An antibody Fv against a YCII-related domain

The binder covers a surface of helices, loops and a short stretch of strand on a YCII-related domain-containing protein from Actinomycetes. All structures and outcomes here are computed, so each verdict reflects a predicted interface and no measured affinity.

Target sequence: MSKTAAMAVFVVTYSYTADAEHRSAVRPVHREWLGTLPNLLVSGPTDADGAVLVFEGASAAEVDATVDQDPFVTDGSIVAERRTVGWTVVGGSLKDAFPTA

Starting binder: VH: EVQLQESGPSLVKPSQTLSLTCSVTGDSITFAKRSWIRKFPGNKLEYMGYILSETYLYYHPSLKSRISITRDTSKNQYYLQLNSVTTEDTATYYCASGIISVWGAGTTVTVSS VL: DIVLTQSPATLSVTPGDSVSLSCRASQSVGRNLHWYQQKSHESPRLLIKYTSSLLSGIPSRFSGSGSGTDFTLSINSVETEDFGMYFCQQPNSRLTTFGGGTKLEIK

Structure prediction before any mutation:
Amino acid sequence: MSKTAAMAVFVVTYSYTADAEHRSAVRPVHREWLGTLPNLLVSGPTDADGAVLVFEGASAAEVDATVDQDPFVTDGSIVAERRTVGWTVVGGSLKDAFPTA
Amino acid sequence: EVQLQESGPSLVKPSQTLSLTCSVTGDSITFAKRSWIRKFPGNKLEYMGYILSETYLYYHPSLKSRISITRDTSKNQYYLQLNSVTTEDTATYYCASGIISVWGAGTTVTVSS
Amino acid sequence: DIVLTQSPATLSVTPGDSVSLSCRASQSVGRNLHWYQQKSHESPRLLIKYTSSLLSGIPSRFSGSGSGTDFTLSINSVETEDFGMYFCQQPNSRLTTFGGGTKLEIK
Repeated sequence: MSKTAAMAVFVVTYSYTADAEHRSAVRPVHREWLGTLPNLLVSGPTDADGAVLVFEGASAAEVDATVDQDPFVTDGSIVAERRTVGWTVVGGSLKDAFPTA
Repeated sequence: EVQLQESGPSLVKPSQTLSLTCSVTGDSITFAKRSWIRKFPGNKLEYMGYILSETYLYYHPSLKSRISITRDTSKNQYYLQLNSVTTEDTATYYCASGIISVWGAGTTVTVSS
Repeated sequence: DIVLTQSPATLSVTPGDSVSLSCRASQSVGRNLHWYQQKSHESPRLLIKYTSSLLSGIPSRFSGSGSGTDFTLSINSVETEDFGMYFCQQPNSRLTTFGGGTKLEIK
């Protein structure tokens, strides 16, 4: 029986401000930042002026602190609202690609 | 650790140009919005503007005719230039990098004869 | 421009009192409203992001609430270190604006 630190899955959602031009200007720096994250499992924009980012981590607070460093977030005029919630992956064809809690 | 430090004159005469430097350590200025904010006597804060790149800037509408924000990425510095100052420009000037980063310590500039 | 109106301008209290500071926006900012504290001779410090999320290291006696145009910063049982200026800020458009501030002072 392996005793490793419990790693959970967290879903972060963004809702963007209406200023798509400004968001596009910052997107290259945001994408570079995304590429530095060893614990980002999957991410992408939604069709509702937002994004989903899925992380593994030890706590919601740890993931929230990581997301605080996103250029889209530190800017202040791009991300209007966000949430970080724990997510239990229980089904689906990709469920084995995610860490088990 | 990211640090921002303002530098420049503490006294400027009316009609002259106020020039300030923000020196940044612990982070590259190339990758973030870099802002200037000032606090007037009486504690009112005013967001003056920002630079994201040499071709992407924003200035407060009331300052647009006399403000310039520039940067030198090789020195990791960015700059404020405010032309034709009056006594109403007396304030503490801060540099900052968005809402979640730290602010500089601030530098007080008095515009007086 | 989105105008942020803070009230009251000054709160005089005794340590141990609980207080609420108001920020009202001239048009909706959703939940994109942030609170800063500034003590004498210090730079502003972010306390609360996105209406209600405390920054790491901020005491739990601070809380934020509201949405749209009406926002509140609450301090449960004020401590002596809490005295100073409090500002709300919205960056929802490219022109960031700040409220006029509330001074929290000892009675």

H: marks heavy-chain residues and L: light-chain residues; those without a prefix are the target's. Numbering runs sequentially along each chain. Each candidate is built from and compared with the incumbent, the best design so far, which is initially the starting binder.

H:Tyr50 packs on His22, while H:Tyr56 hydrogen-bonds to His22 and lies against Ala25. Would H:Tyr50 to Leu with H:Tyr56 to Gln bind better or worse? Far worse; predicted binding drops sharply. No reliable pose emerges. Removing both rings may leave this helix poorly covered, though neither replacement can be blamed alone.

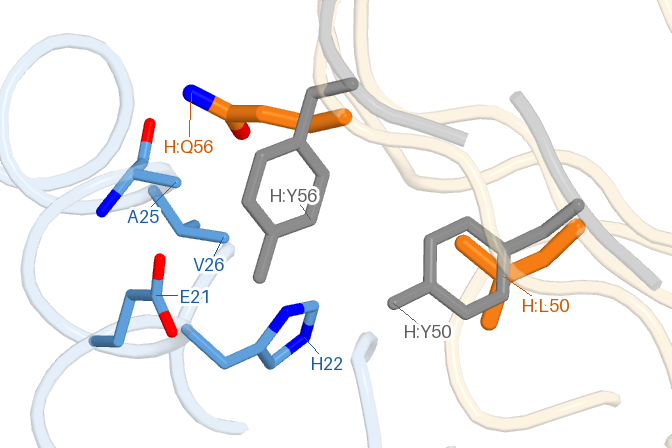
H:Tyr50 to Leu and H:Tyr56 to Gln near His22, Ala25 and Val26, with old side chains gray, new ones orange and target residues blue. The close-ups each come from a single predicted structure, whose polar contacts are dashed; the text counts only contacts that most of the models share.

H:Phe31 rests on Val29 and Glu32, H:Ile100 rests on Asp68, and L:Asn92 grazes Thr17 and Ala80. Do H:Phe31 to Ile, H:Ile100 to Asn and L:Asn92 to Ser make a better, worse or equivalent binder? A much worse one, as modelled. The pose shifts: H:Ile31 meets Glu32 and Trp33, H:Asn100 finds no steady partner, and L:Ser92 only brushes Gly76 and Ser77. H:Lys33 also loses Asp75. Reduced hydrophobic surface may unsettle the fit.

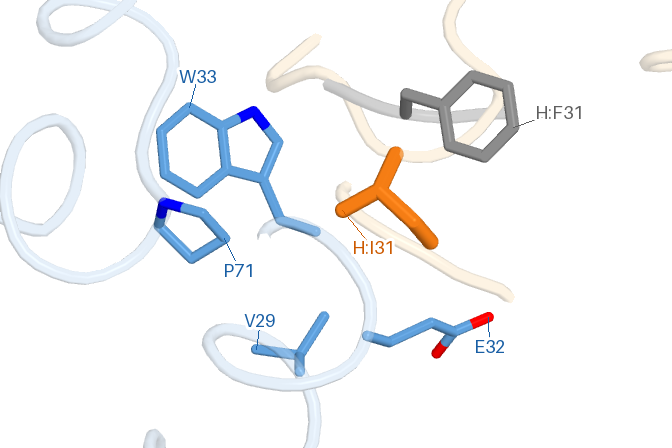
H:Phe31 to Ile near Val29, Glu32, Trp33 and Pro71.

What is the expected outcome of H:Ser53 to Gly, where the serine has no steady contact, with H:Tyr56 to Ile, where the tyrosine touches His22 and Ala25? Probably improved binding, and this candidate becomes the incumbent. H:Ile56 packs on Val26, H:Gly53 grazes Val29, and H:Phe31 moves onto Trp33, Thr36 and Pro71. Better hydrophobic packing may outweigh the lost hydrogen bond to His22 and the lost salt bridge between H:Lys33 and Asp75.

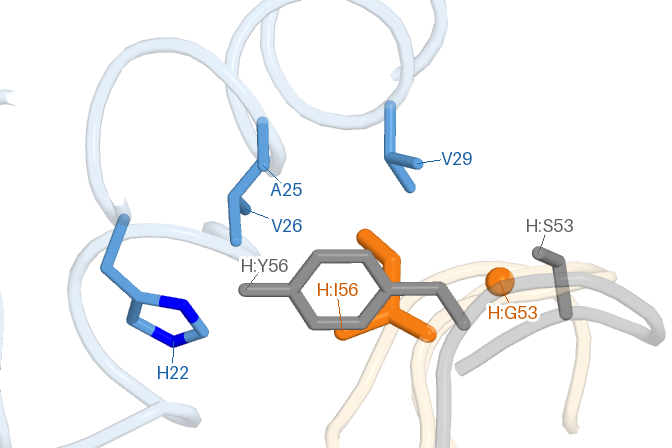
H:Tyr56 to Ile and H:Ser53 to Gly near His22, Ala25, Val26 and Val29.

L:Pro91 packs on Gly76 and shares a backbone hydrogen bond with Ser77, while L:Asn92 skims Thr17, Gly76, Ser77 and Ala80. What verdict suits L:Pro91 to His with L:Asn92 to Arg? Strongly unfavourable; computed binding falls steeply. L:His91 keeps Gly76 but lacks the backbone bond, and L:Arg92 makes only glancing contact. L:Arg31 and L:Tyr50 both lose Glu81, suggesting that the light chain sits less well in this model.

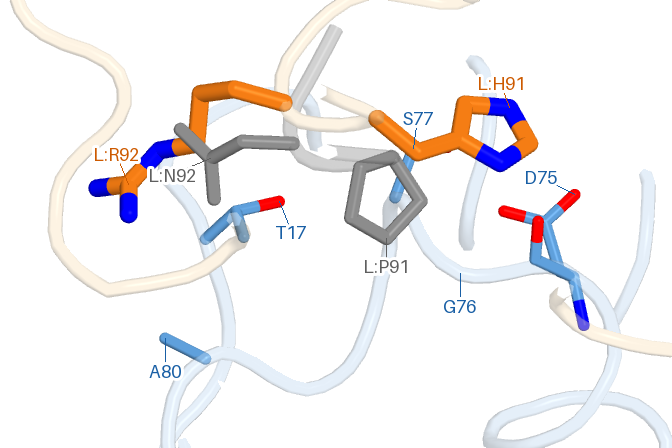
L:Pro91 to His and L:Asn92 to Arg near Thr17, Gly76, Ser77 and Ala80.

L:Asn92 touches the target only lightly, and L:Thr96 has no steady partner. Would L:Asn92 to Arg with L:Thr96 to Leu bind better or worse? Neither; predicted binding is about the same, and the incumbent stays. L:Arg92 packs on Thr17, while L:Leu96 remains out of steady contact. H:Tyr50 gains a hydrogen bond to Asp75 and H:Phe31 loses Pro71, so gains and losses may cancel.

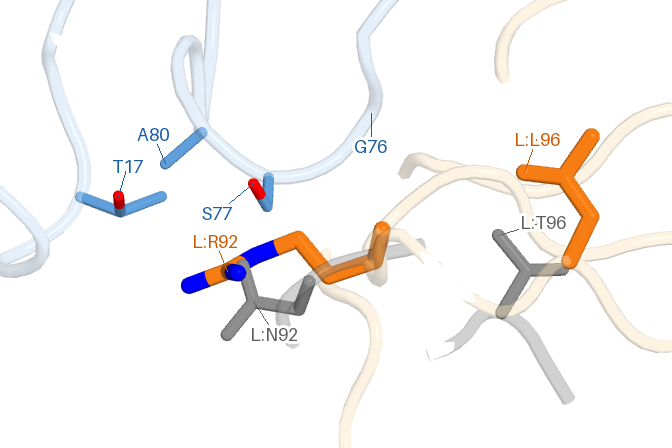
L:Asn92 to Arg and L:Thr96 to Leu, with Thr17, Gly76, Ser77 and Ala80.

H:Ile56 packs on Val26, L:Ser53 has no steady contact, and L:Asn92 has only faint ones. Do H:Ile56 to Leu, L:Ser53 to Gln and L:Asn92 to Arg give a better, worse or equivalent binder? A worse binder, by prediction. H:Leu56 touches Ala25 and Val26, L:Gln53 brushes Asp64, and L:Arg92 rests on Thr17. These contacts do not explain the decline, although leucine's different branching might fit the helix less well.

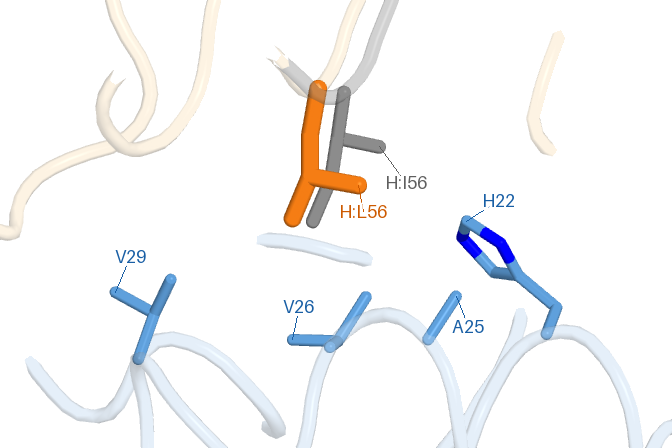
H:Ile56 to Leu near His22, Ala25, Val26 and Val29.

H:Ala32 lies against Thr74, and H:Ile56 against Val26. What should we expect from H:Ala32 to Asn with H:Ile56 to Val? Probably diminished binding. H:Asn32 keeps Thr74 and adds a hydrogen bond to Gln69, and H:Val56 still reaches Val26. However, H:Phe31 loses Pro71 and L:Tyr50 loses Glu81. The shorter valine may pack less fully, and the new bond may not repay the cost of stripping water from polar groups.

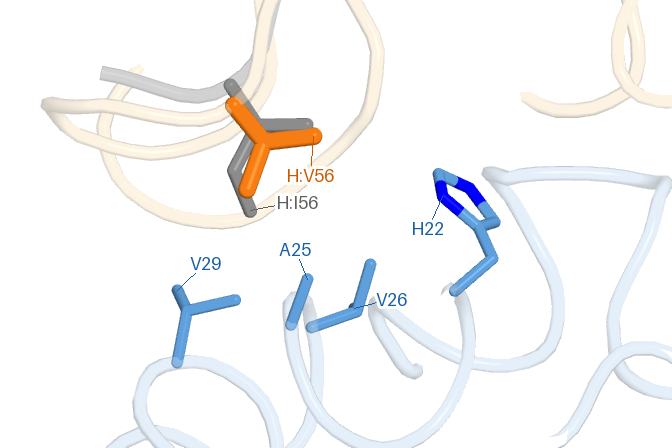
H:Ile56 to Val near His22, Ala25, Val26 and Val29.

H:Lys33 packs on and hydrogen-bonds with Thr74 and Asp75, while L:Pro91 meets Gly76 and Ser77. What is the verdict on H:Lys33 to Leu with L:Pro91 to His? Neutral; modelled binding is flat, and neither replacement is kept. H:Leu33 retains only packing on Thr74. L:His91 packs on Thr74 and Gly76 and hydrogen-bonds to the Thr74 backbone, perhaps making up for the lost polar contacts.

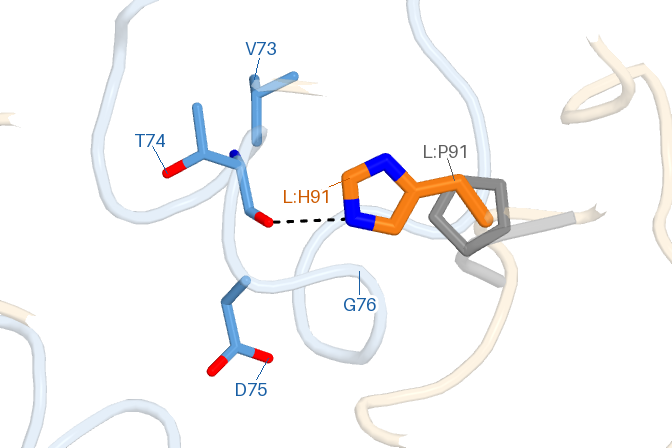
L:Pro91 to His near Val73, Thr74, Asp75 and Gly76.

H:Thr30 has no steady contact, L:Pro91 meets Gly76 and Ser77, and L:Asn92 skims the target beside it. Would H:Thr30 to Pro, L:Pro91 to His and L:Asn92 to Arg bind better or worse? Better; predicted binding improves, and all three enter the incumbent. L:His91 bonds to the Thr74 backbone and packs on Thr74 and Gly76, L:Arg92 rests on Ala80, and H:Tyr50 bonds to Asp75. The same light-chain pair fared far worse without H:Pro30, so the proline makes the difference in this setting. It only grazes Glu32 and may act by stiffening its own loop.

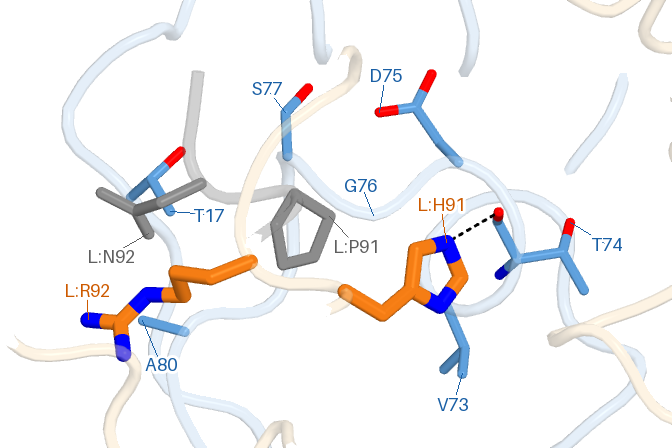
L:Pro91 to His and L:Asn92 to Arg near Thr17, Thr74, Gly76 and Ala80.

H:Lys33 now packs on Thr74 and bonds to its backbone, while L:Thr96 has no steady partner. Do H:Lys33 to Leu and L:Thr96 to Leu make a better, worse or equivalent binder? A better binder in the prediction, and both are carried forward. H:Leu33 keeps the Thr74 packing, L:Leu96 makes no steady contact, and L:Arg94 gains a salt bridge to Asp19. Leucine may cover Thr74 without the cost of burying a charge. Each replacement appeared earlier in a neutral candidate, so the benefit seems to depend on context.

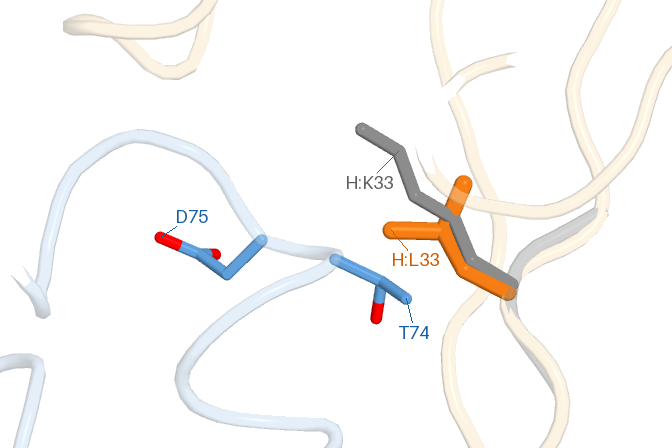
H:Lys33 to Leu near Thr74 and Asp75.

H:Ile99 packs on Asp68, and H:Ser101 just reaches Gln69. What is the expected result of H:Ile99 to Arg with H:Ser101 to Leu? Probably greatly diminished binding. The model cannot place this candidate with confidence. Arginine could in principle pair with Asp68, but two larger side chains may crowd this part of the interface.

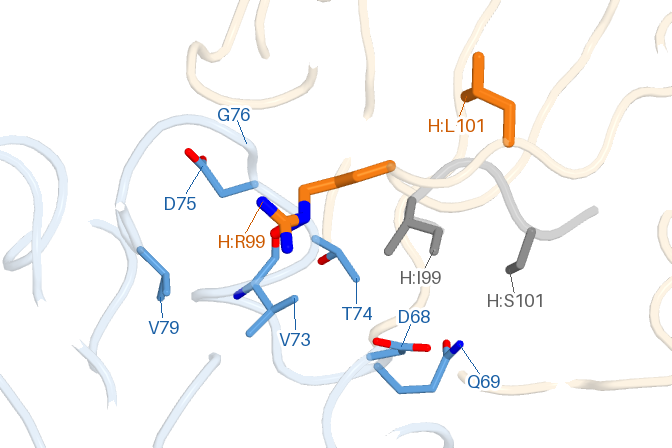
H:Ile99 to Arg and H:Ser101 to Leu near Asp68, Gln69 and Thr74.

H:Ile56 rests on Val26, and L:Tyr50 on Arg82. What verdict do H:Ile56 to Val and L:Tyr50 to His earn? Very unfavourable; predicted binding goes far down. No dependable pose is found. Both side chains shrink, perhaps weakening separate patches at once, and histidine offers arginine a poorer aromatic face than tyrosine does.

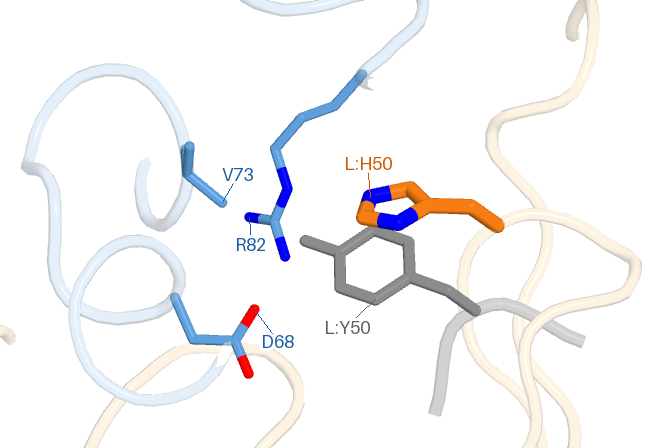
L:Tyr50 to His near Asp68, Val73 and Arg82.

H:Phe31 packs among Glu32, Trp33, Thr36 and Pro71, while L:Arg94 pairs with Asp19 and leans on His22. Would H:Phe31 to Glu with L:Arg94 to Tyr bind better or worse? Far worse; computed binding drops sharply. The binder takes a different pose, with H:Glu31 grazing Val29 and L:Tyr94 on Pro38. The original site probably suffers both from losing the salt bridge and from an acid placed in a largely hydrophobic patch beside Glu32.

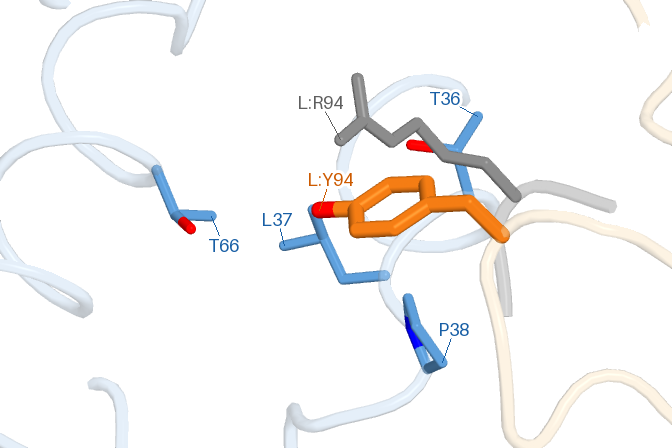
L:Arg94 to Tyr, with Thr36, Leu37, Pro38 and Thr66.

H:Ile56 packs on Val26, H:Ser101 brushes Gln69, and L:Asn32 hydrogen-bonds to the Ala80 backbone. Do H:Ile56 to Leu, H:Ser101 to Asp and L:Asn32 to Phe give a better, worse or equivalent binder? A worse binder, as modelled. H:Leu56 adds Ala25, H:Asp101 bonds to Gln69, and L:Phe32 spreads over Val79, Ala80 and Glu81. The asparagine's bond is gone, however, and L:Tyr50 loses Arg82. The bulky ring may displace that tyrosine, and the new acid may be unwelcome near Asp68.

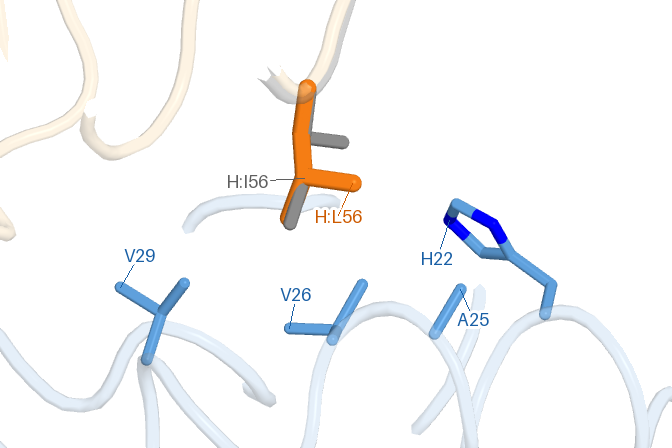
H:Ile56 to Leu near His22, Ala25, Val26 and Val29.

The framework residue L:Lys49 packs on Asp68 and forms a salt bridge with it, while L:Ser93 shares a backbone hydrogen bond with Gly76. What should we expect from L:Lys49 to Phe with L:Ser93 to Asn? Probably much weaker binding. The prediction settles on no convincing pose. Phenylalanine cannot balance the charge of Asp68, a plausible cause, though the asparagine could also disturb its loop.

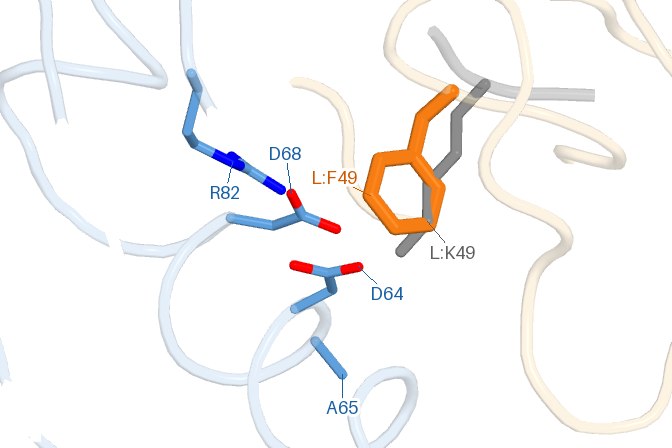
L:Lys49 to Phe near Asp64, Ala65, Asp68 and Arg82.

The best design overall carries H:Thr30 to Pro, H:Lys33 to Leu, H:Ser53 to Gly, H:Tyr56 to Ile, L:Pro91 to His, L:Asn92 to Arg and L:Thr96 to Leu. It is predicted to bind far better than the starting binder, with a confidently modelled interface.

Final binder: VH: EVQLQESGPSLVKPSQTLSLTCSVTGDSIPFALRSWIRKFPGNKLEYMGYILGETILYYHPSLKSRISITRDTSKNQYYLQLNSVTTEDTATYYCASGIISVWGAGTTVTVSS VL: DIVLTQSPATLSVTPGDSVSLSCRASQSVGRNLHWYQQKSHESPRLLIKYTSSLLSGIPSRFSGSGSGTDFTLSINSVETEDFGMYFCQQHRSRLLTFGGGTKLEIK

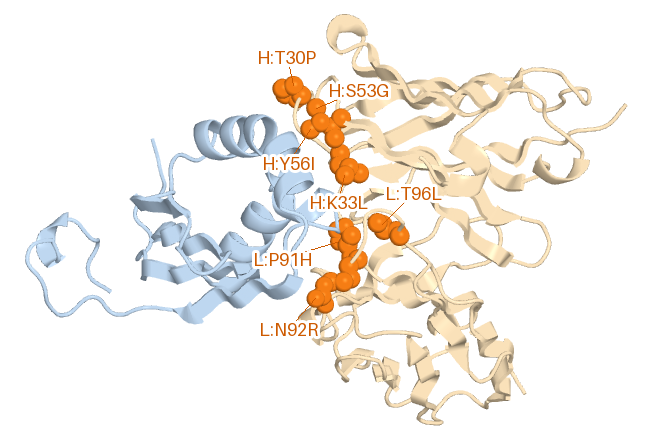
The whole final complex, with the target pale blue, the binder pale orange and side chains that differ from the start as orange spheres.

The predictions favor hydrophobic heavy-chain side chains against this target's helices: aromatic H:Phe31 by Trp33 and Pro71, H:Leu52 and H:Ile56 on Val26, H:Leu33 on Thr74, and H:Ile99 against Asp68. They favor hydrogen bonds from H:Tyr50 to Asp75, and from L:His91, L:Ser93 and L:Asn32 to the backbones of Thr74, Gly76 and Ala80. The L:His91 and L:Arg92 pair works best alongside H:Pro30. Positive charges at L:Lys49 and L:Arg94 suit Asp68 and Asp19, and the ring of L:Tyr50 suits Arg82.

The predictions argue against removing those charges, replacing H:Phe31, H:Tyr50 or L:Tyr50, enlarging H:Ile99 and H:Ser101 together, putting a bulky ring at L:Asn32, or exchanging H:Ile56 for leucine or valine. Every candidate combines replacements, so these preferences are firmer for the combinations than for any single position.